Sequence changes in a minibinder against an ArsR family regulator

The target is an ArsR family transcriptional regulator from Granulibacter bethesdensis.

Target sequence: MDRFTLTPEQATRAAGQMRLYAQPQRLLILSILLQGEHNVGDIEAATTIVQPGLSQQLSALRQAGIVSTRREARQVFYRLTDEICAARVRAALTLFGEATLPDSVTSAPASPRTAYAPSSGGAIFARIV

Starting binder sequence: MATRAERRLFERLYRDAKRELKRRGLGPEYLKDIMVALKRPYNDRNLYALLYEFIDEVEEEEQ

Folding the sequences together gives this model.
């Protein structure tokens, strides 16, 4: 049962959240981070976004709470903050059919896992299939 | 002792750090400490990531 009653204030907040994802370079970065934690060099190689633009985008995603960092010596590693963020990223990437899921990925696997996000979350994103 | 390529990289980092601090409304007093923290013999792939990490930390402290 779907009830979609929104106040104008809720609609404004939702639109603001959607704008966080509505940039091509951010979608590219987030698609890489769905696969797991990456250092900045790996993200640069995979997305071909050059510096300083790559770090500007990653900083904006961090300040928005979508991405979290850790440092190991002088390397900075990036990950999606939690499973809620990963679910939102998957939804954003598949919303208009641009990203594809392999058919076997959307099948219900037999084993639920506590690990969030990376490949086959136990719950499917019903919207994207 | 910095090489010529390293000096040019650090000049770019300095300029971009100054610009970014100003863009965020942060004072220039943080620039020296950020640039000192960035100093290492060499690893230019991580230097911009470290720059933004340090600026993010400064911004969080100001709030």
């Amino acid at each position: 049962m779907d009830r979609f009653t929104l106040t104008p204030e809720q609609a404004t907040r939702a639109a603001g959240q959607m704008r966080l994802y509505a940039q091509p370079q951010r979608l590219l970065i987030l698609s890489i981070l769905l696969q797991g934690e990456h250092n900045v060099g790996d993200i640069e190689a995979a997305t071909t976004i050059v510096q300083p633009g790559l770090s500007q985008q990653l900083s904006a995603l961090r300040q928005a709470g979508i991405v979290s960092t850790r440092r190991e010596a002088r390397q900075v590693f990036y990950r999606l903050t939690d499973e809620i963020c990963a679910a939102r990223v998957r939804a954003a990437l598949t919303l208009f059919g641009e990203a594809t899921l392999p058919d076997s990925v959307t099948s219900a696997p037999a084993s639920p896992r506590t690990a969030y996000a990376p490949s086959s979350g136990g719950a499917i994103f019903a919207r994207i299939v | 002792m910095a090489t010529r390529a390293e000096r040019r990289l650090f000049e770019r980092l300095y300029r971009d750090a100054k610009r970014e601090l100003k863009r965020r409304g942060l004072g220039p007093e943080y620039l020296k400490d950020i640039m000192v923290a960035l100093k290492r013999p060499y690893n230019d792939r991580n230097l911009y990531a470290l720059l933004y990490e340090f600026i993010d930390e400064v911004e969080e402290e100001e709030q």

All structures and effects on binding described here are computed predictions, and none has been tested by experiment.

The first variant, p.Asp44Ser + p.Asn46His, is expected to be a stronger binder than the starting design. Both mutations lie early in the binder's third helix, where position 44 has no steady target contact with either side chain. Asn46 rests against target Gln75, whereas the larger histidine also reaches target Asn39 and Val40. Binder Glu53 gains packing against target Thr69 and Val76. The broader contact may explain the gain, though neither mutation is tested alone. This variant becomes the parent sequence, on which further mutations are made.

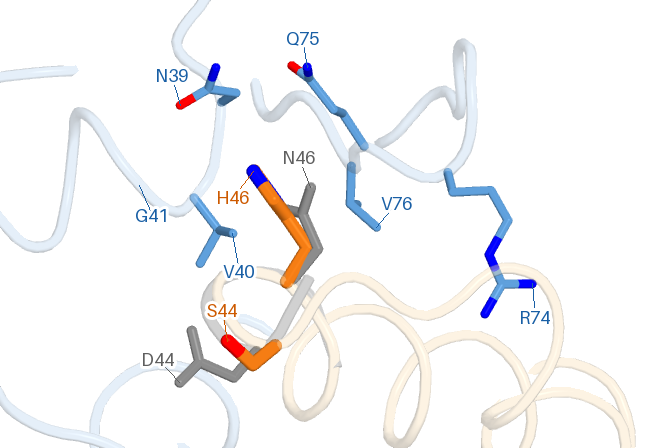
The p.Asp44Ser + p.Asn46His sites are shown with target Asn39, Val40 and Gln75, with old side chains in gray, new ones in orange and target residues in blue. In every panel, a dashed line is a polar contact in that particular model; the discussion ignores those that don't recur across predictions.

With p.Leu31Gly + p.Glu53Phe, the design is far less likely to bind, by the model, and has no reliable bound position. Binder Leu31, in the second helix, makes no lasting target contact, but glycine could loosen that helix. Binder Glu53, in the third, forms a salt bridge with target Arg62 and a hydrogen bond with target Thr69, neither of which phenylalanine can supply. Both mutations are dropped.

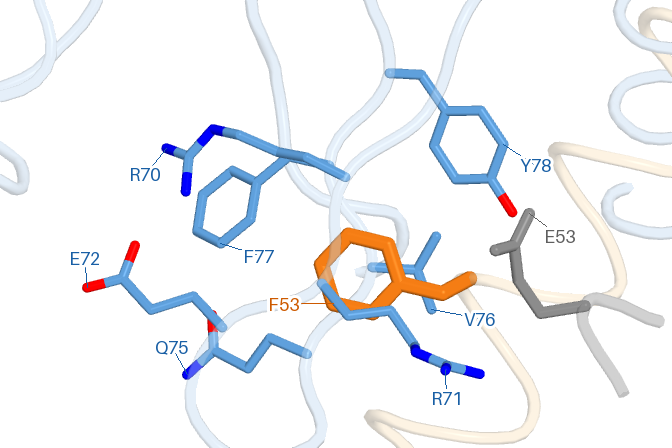
The p.Glu53Phe mutation is overlaid on the parent's pose beside target Arg70, Arg71 and Val76.

The pair p.Asp16Glu + p.Glu53Phe is expected to give a much weaker binder and is also set aside. In the parent sequence, Asp16 of the first helix only grazes target Pro52. No dependable complex emerges, and suspicion falls on the mutation shared with the previous variant.

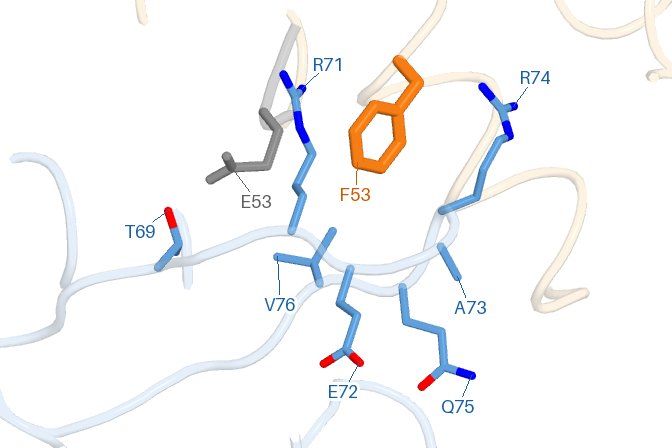
Target Thr69, Arg71 and Val76 accompany p.Glu53Phe, superimposed on the parent's pose.

The model rates p.His46Ser + p.Tyr52Gln far less likely to bind and cannot place it with confidence. Serine is probably too short to cover the patch that His46 occupies. Binder Tyr52, midway along the third helix, lies across target Ser55, Gln56 and Ser59 and hydrogen bonds to Gln56. Glutamine keeps a polar tip but lacks the broad ring. Either loss could matter, and the parent sequence stands.

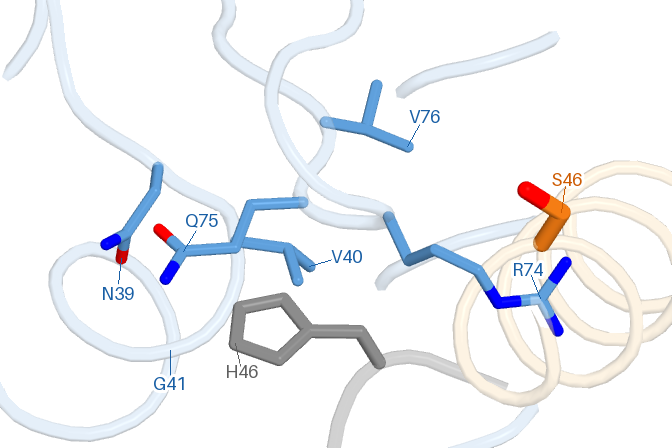
The p.His46Ser mutation is laid onto the parent's pose near target Asn39, Val40 and Gln75.

Alone, p.Glu53Phe is expected to make a much weaker binder, again without a trustworthy pose, and is not kept. This mutation is therefore enough to account for both earlier setbacks that include it. In this parent sequence, the ring apparently cannot make up for the glutamate's bonds to target Arg62 and Thr69.

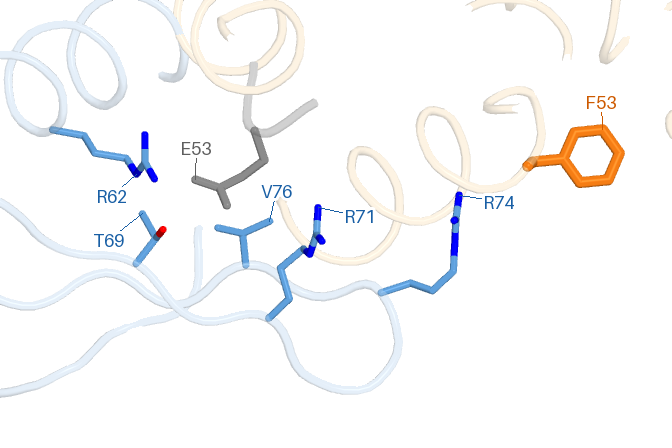
An overlay on the parent's pose shows p.Glu53Phe with target Arg62, Thr69 and Arg71.

Next, p.Asp16Tyr + p.Glu57Lys is far less likely to bind, by the model. Glu57, in the binder's third helix, pairs with target Arg71, so lysine would replace an attraction with two neighboring positive charges. Tyrosine also adds bulk near target Pro52. The modeled complex is too uncertain to separate these effects, and neither mutation is retained.

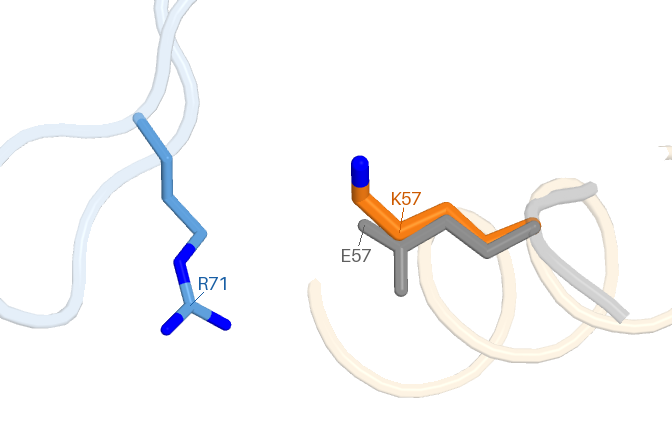
The p.Glu57Lys mutation is shown with target Arg71.

The variant p.Leu50Glu is expected to be a stronger binder. Leu50, in the binder's third helix, sits against target Arg74 and Val76. Glutamate still lies along Arg74, now forms a salt bridge with it, and also meets target Phe125. The charge pairing seems to outweigh the loss of a backbone hydrogen bond between binder Ala37 and target Arg74. Glu50 joins Ser44 and His46 in the parent sequence.

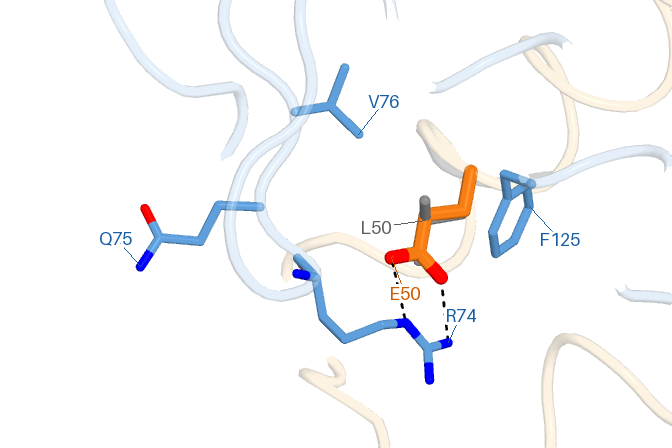
Target Arg74, Val76 and Phe125 appear with p.Leu50Glu, the old binder laid onto the new pose.

One helical turn earlier, p.Leu47Glu makes binding less likely, by the model, and is discarded. Both side chains merely brush target Arg74, so the added charge gains no salt bridge. Meanwhile binder Pro41 loses its backbone hydrogen bond to that arginine, and binder His46 loses its contact with target Asn39 and a hydrogen bond to the backbone of target Val76. Simply placing an acid near an arginine appears insufficient.

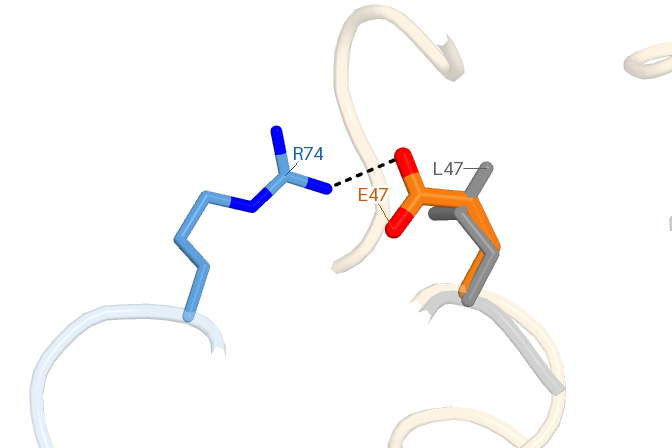
The p.Leu47Glu mutation is drawn beside target Arg74.

A weaker binder is expected from p.Arg40Glu + p.Phe54Ala. Position 40, in the binder loop before the third helix, stays at the fringe of target Arg74 with either charge, while alanine at 54 gives up a slight contact with target Phe125. Binder Glu50 no longer lies against Arg74, and hydrogen bonds from binder His46 and Glu53 disappear, suggesting that the harm is indirect. The parent sequence is unchanged.

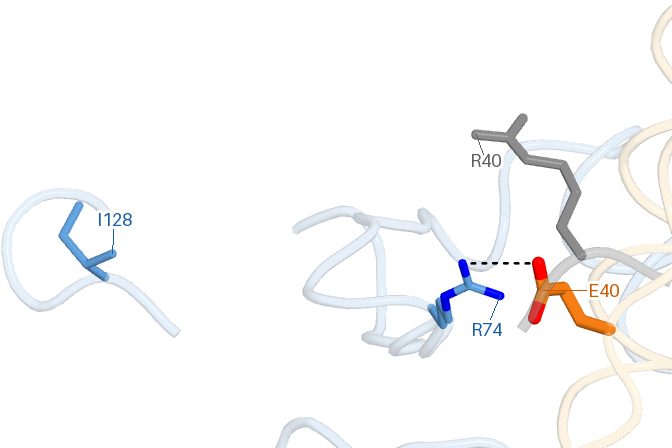
The p.Arg40Glu mutation appears with target Arg74 and Ile128.

By the model, p.Glu53Gly is less likely to bind and so is passed over. In this parent sequence, Glu53 bridges to target Arg62 and Arg71, hydrogen bonds to target Thr69 and contacts target Val76. Glycine retains only a glancing contact with Arg71. The binder shifts, and its His46 leaves target Asn39, Val40 and Gln75, which suggests that a side chain at 53 helps seat the whole helix.

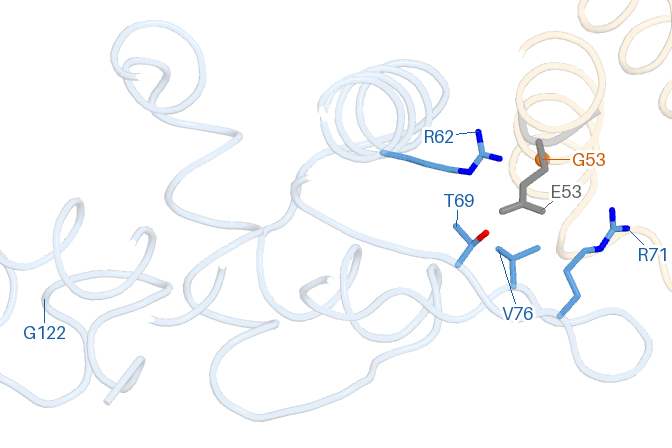
Target Arg62, Thr69, Arg71 and Val76 are drawn around p.Glu53Gly.

The loop variant p.Pro41Tyr is expected to be a much weaker binder, with no credible docking arrangement. Binder Pro41 hydrogen bonds to target Arg74 through its backbone. Tyrosine has the same carbonyl, so the cause may be its bulk or the loss of proline's constraint on the loop. Proline stays.

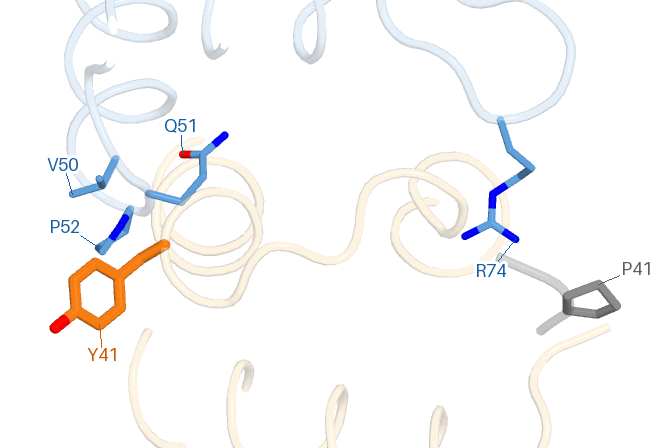
The p.Pro41Tyr mutation is superimposed on the parent's pose with target Gln51, Pro52 and Arg74.

In the same loop, p.Leu38Ile leaves the design far less likely to bind, by the model, and no firm pose is found. Binder Leu38 hardly reaches target Arg74, so the contacts do not explain an effect this large. Leucine is retained.

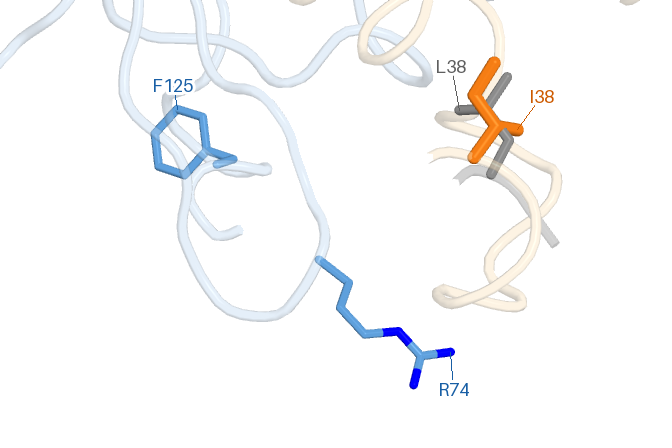
The p.Leu38Ile mutation is shown near target Arg74 and Phe125.

The second-helix mutation p.Asp33Glu is expected to yield a weaker binder and is not adopted. A marginal contact with target Val129 disappears, along with the hydrogen bonds from binder Pro41 and His46 and the packing of binder Asp56 against target Arg62. How one extra methylene causes these scattered losses is unclear.

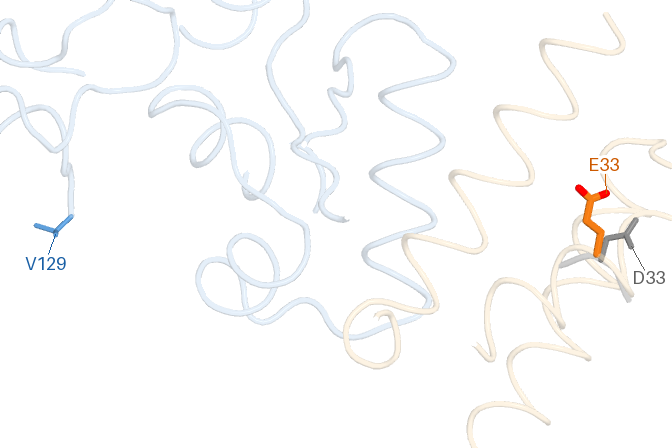
The p.Asp33Glu mutation is drawn with target Val129.

Combining p.Glu50Leu + p.Tyr52Phe makes binding far less likely, by the model, and leaves the pose unresolved. Leucine removes the salt bridge to target Arg74, and phenylalanine lacks the hydroxyl that bonds to target Gln56. An earlier parent sequence docks with Leu50 and differs from this variant only at 52, so the hydroxyl appears important, at least when Glu50 is absent. Neither mutation is carried forward.

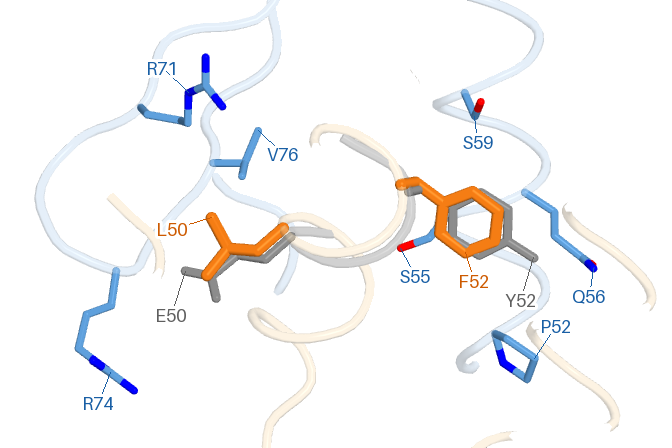
The p.Glu50Leu + p.Tyr52Phe sites appear with target Ser55, Gln56, Ser59 and Arg74.

For p.Glu57Val, the expectation is a much weaker binder, with no reliable placement on the target. In the current parent sequence, Glu57 hydrogen bonds to the backbone of target Ala126. Valine's side chain cannot do so and is also less suited to a helix. Together with the earlier lysine variant, this suggests a preference for an acid here, and Glu57 remains.

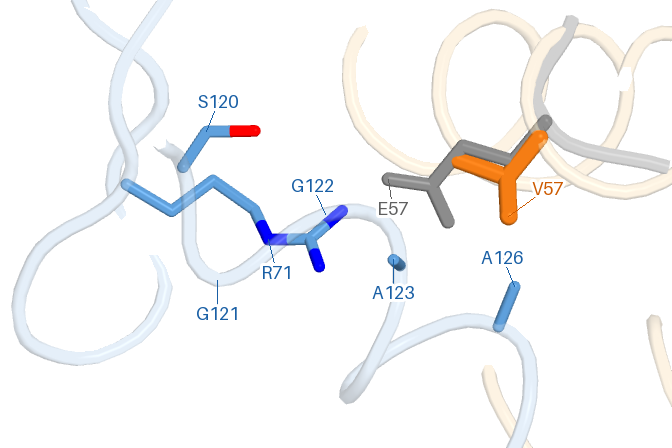
An overlay on the parent's pose shows p.Glu57Val with target Arg71, Gly122 and Ala126.

Made on the current parent sequence, p.Glu53Phe is expected to give a stronger binder. The glutamate's salt bridges and hydrogen bond give way to a ring lying against target Thr69, Arg70, Arg71 and Val76, a strand surface that offers nonpolar contact despite its charged tips. Other binder acids take over the arginines, with Glu50 pairing with target Arg71 and Glu57 with target Arg62. Binder Phe54 also settles against Arg71.

This variant differs from the earlier, unfavorable p.Glu53Phe single variant only in having Glu50 instead of Leu50. A plausible reading is that the extra acid frees position 53 from charge pairing and lets it serve for packing. Phe53 enters the parent sequence.

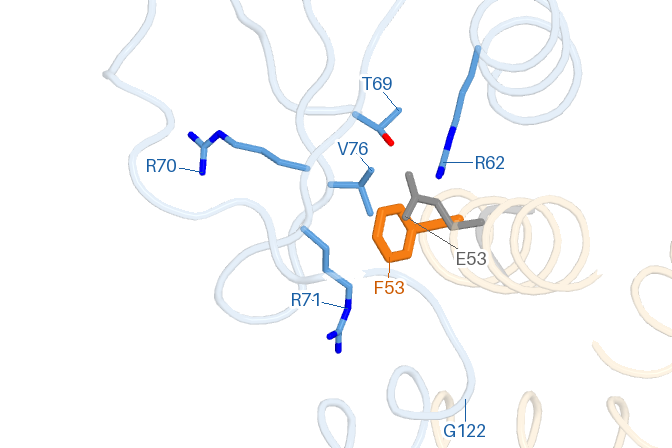
The p.Glu53Phe mutation is shown with target Arg62, Thr69, Arg70, Arg71 and Val76.

Near the binder's C terminus, p.Glu61Pro is far less likely to bind, by the model, and is rejected. Glu61 hydrogen bonds to the backbone of target Gly122, whereas proline only skims target Arg62. Neighboring binder Glu60 loses its salt bridge to Arg62, perhaps because proline distorts the end of the helix. A new backbone hydrogen bond from binder Lys39 to target Arg74 does not appear to compensate.

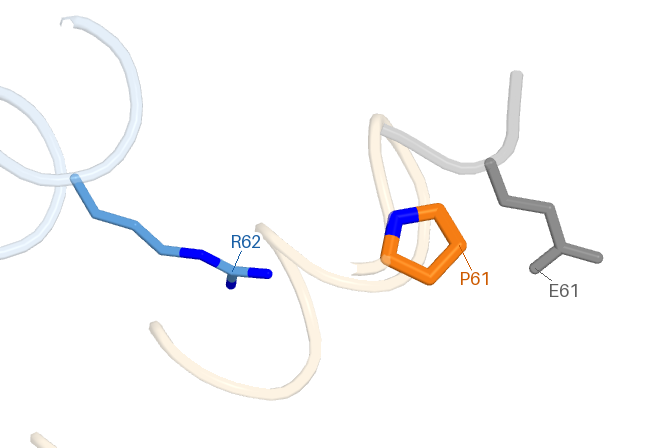
Target Arg62 is drawn with p.Glu61Pro, the old binder laid onto the new pose.

The variant p.Asp16Glu + p.Glu59Thr is more likely to bind, by the model, and both mutations are kept. Where binder Asp16 only grazes target Pro52, the longer glutamate hydrogen bonds to target Gln56, which loses its bond to binder Tyr52. Late in the third helix, threonine gives up the hydrogen bond from Glu59 to target Gln63, but binder Asp56 and Glu60 each gain one to that residue. Binder Lys39 adds a backbone bond to target Arg74, while binder His46 leaves target Asn39 and Asp56 loses its salt bridge to target Arg62. The net benefit cannot be assigned to either mutation alone.

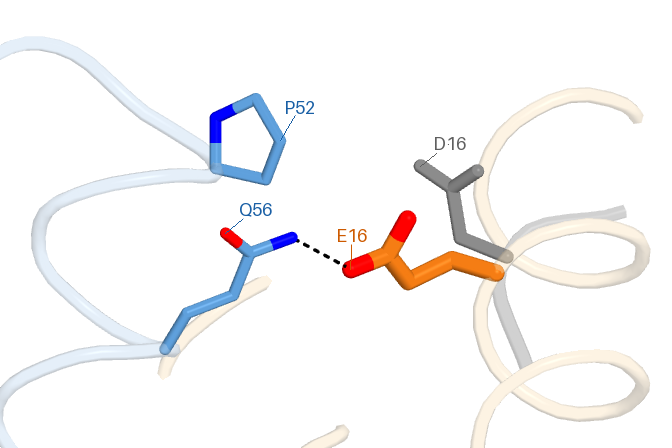
The p.Asp16Glu mutation appears beside target Pro52 and Gln56.

This last variant is the best overall. It carries p.Asp16Glu + p.Asp44Ser + p.Asn46His + p.Leu50Glu + p.Glu53Phe + p.Glu59Thr, has a confidently modeled interface, and is expected to be a much stronger binder than the starting design.

Final binder sequence: MATRAERRLFERLYREAKRELKRRGLGPEYLKDIMVALKRPYNSRHLYAELYFFIDEVTEEEQ

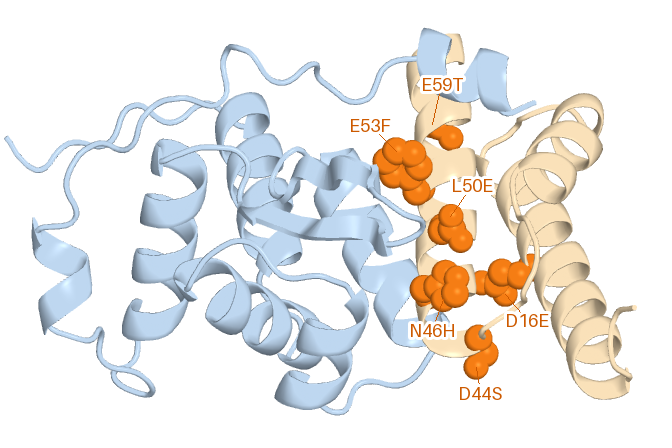
The whole final complex shows the target in pale blue, the binder in pale orange and the side chains that differ from the start as orange spheres.

Against this target, the predictions favor a helix that combines aromatic packing with acids placed to meet arginines. Binder Glu50 pairs with target Arg71 and Arg74, binder Glu57 and Glu60 pair with target Arg62, and binder Asp56 hydrogen bonds to target Ser59 and Gln63. Binder Tyr48 and Tyr52 cover the target from Gln51 to Ser59, with the small binder Ala49 against target Val40 and Val76. The binder's Phe53 and Phe54 rest on the target's strands, although phenylalanine at 53 is favored over glutamate only with Glu50 present. From the binder's first helix, the long polar side chains of Glu16 and Arg24 reach target Gln56 and Ser59, while the backbone of binder residues 39 to 41 holds target Arg74.

The predictions also favor keeping binder Leu38, Pro41 and the hydroxyl of Tyr52. They argue against glycine at 53, loss of the acid at 57, proline at 61, and added acids that find no partner, as at 47.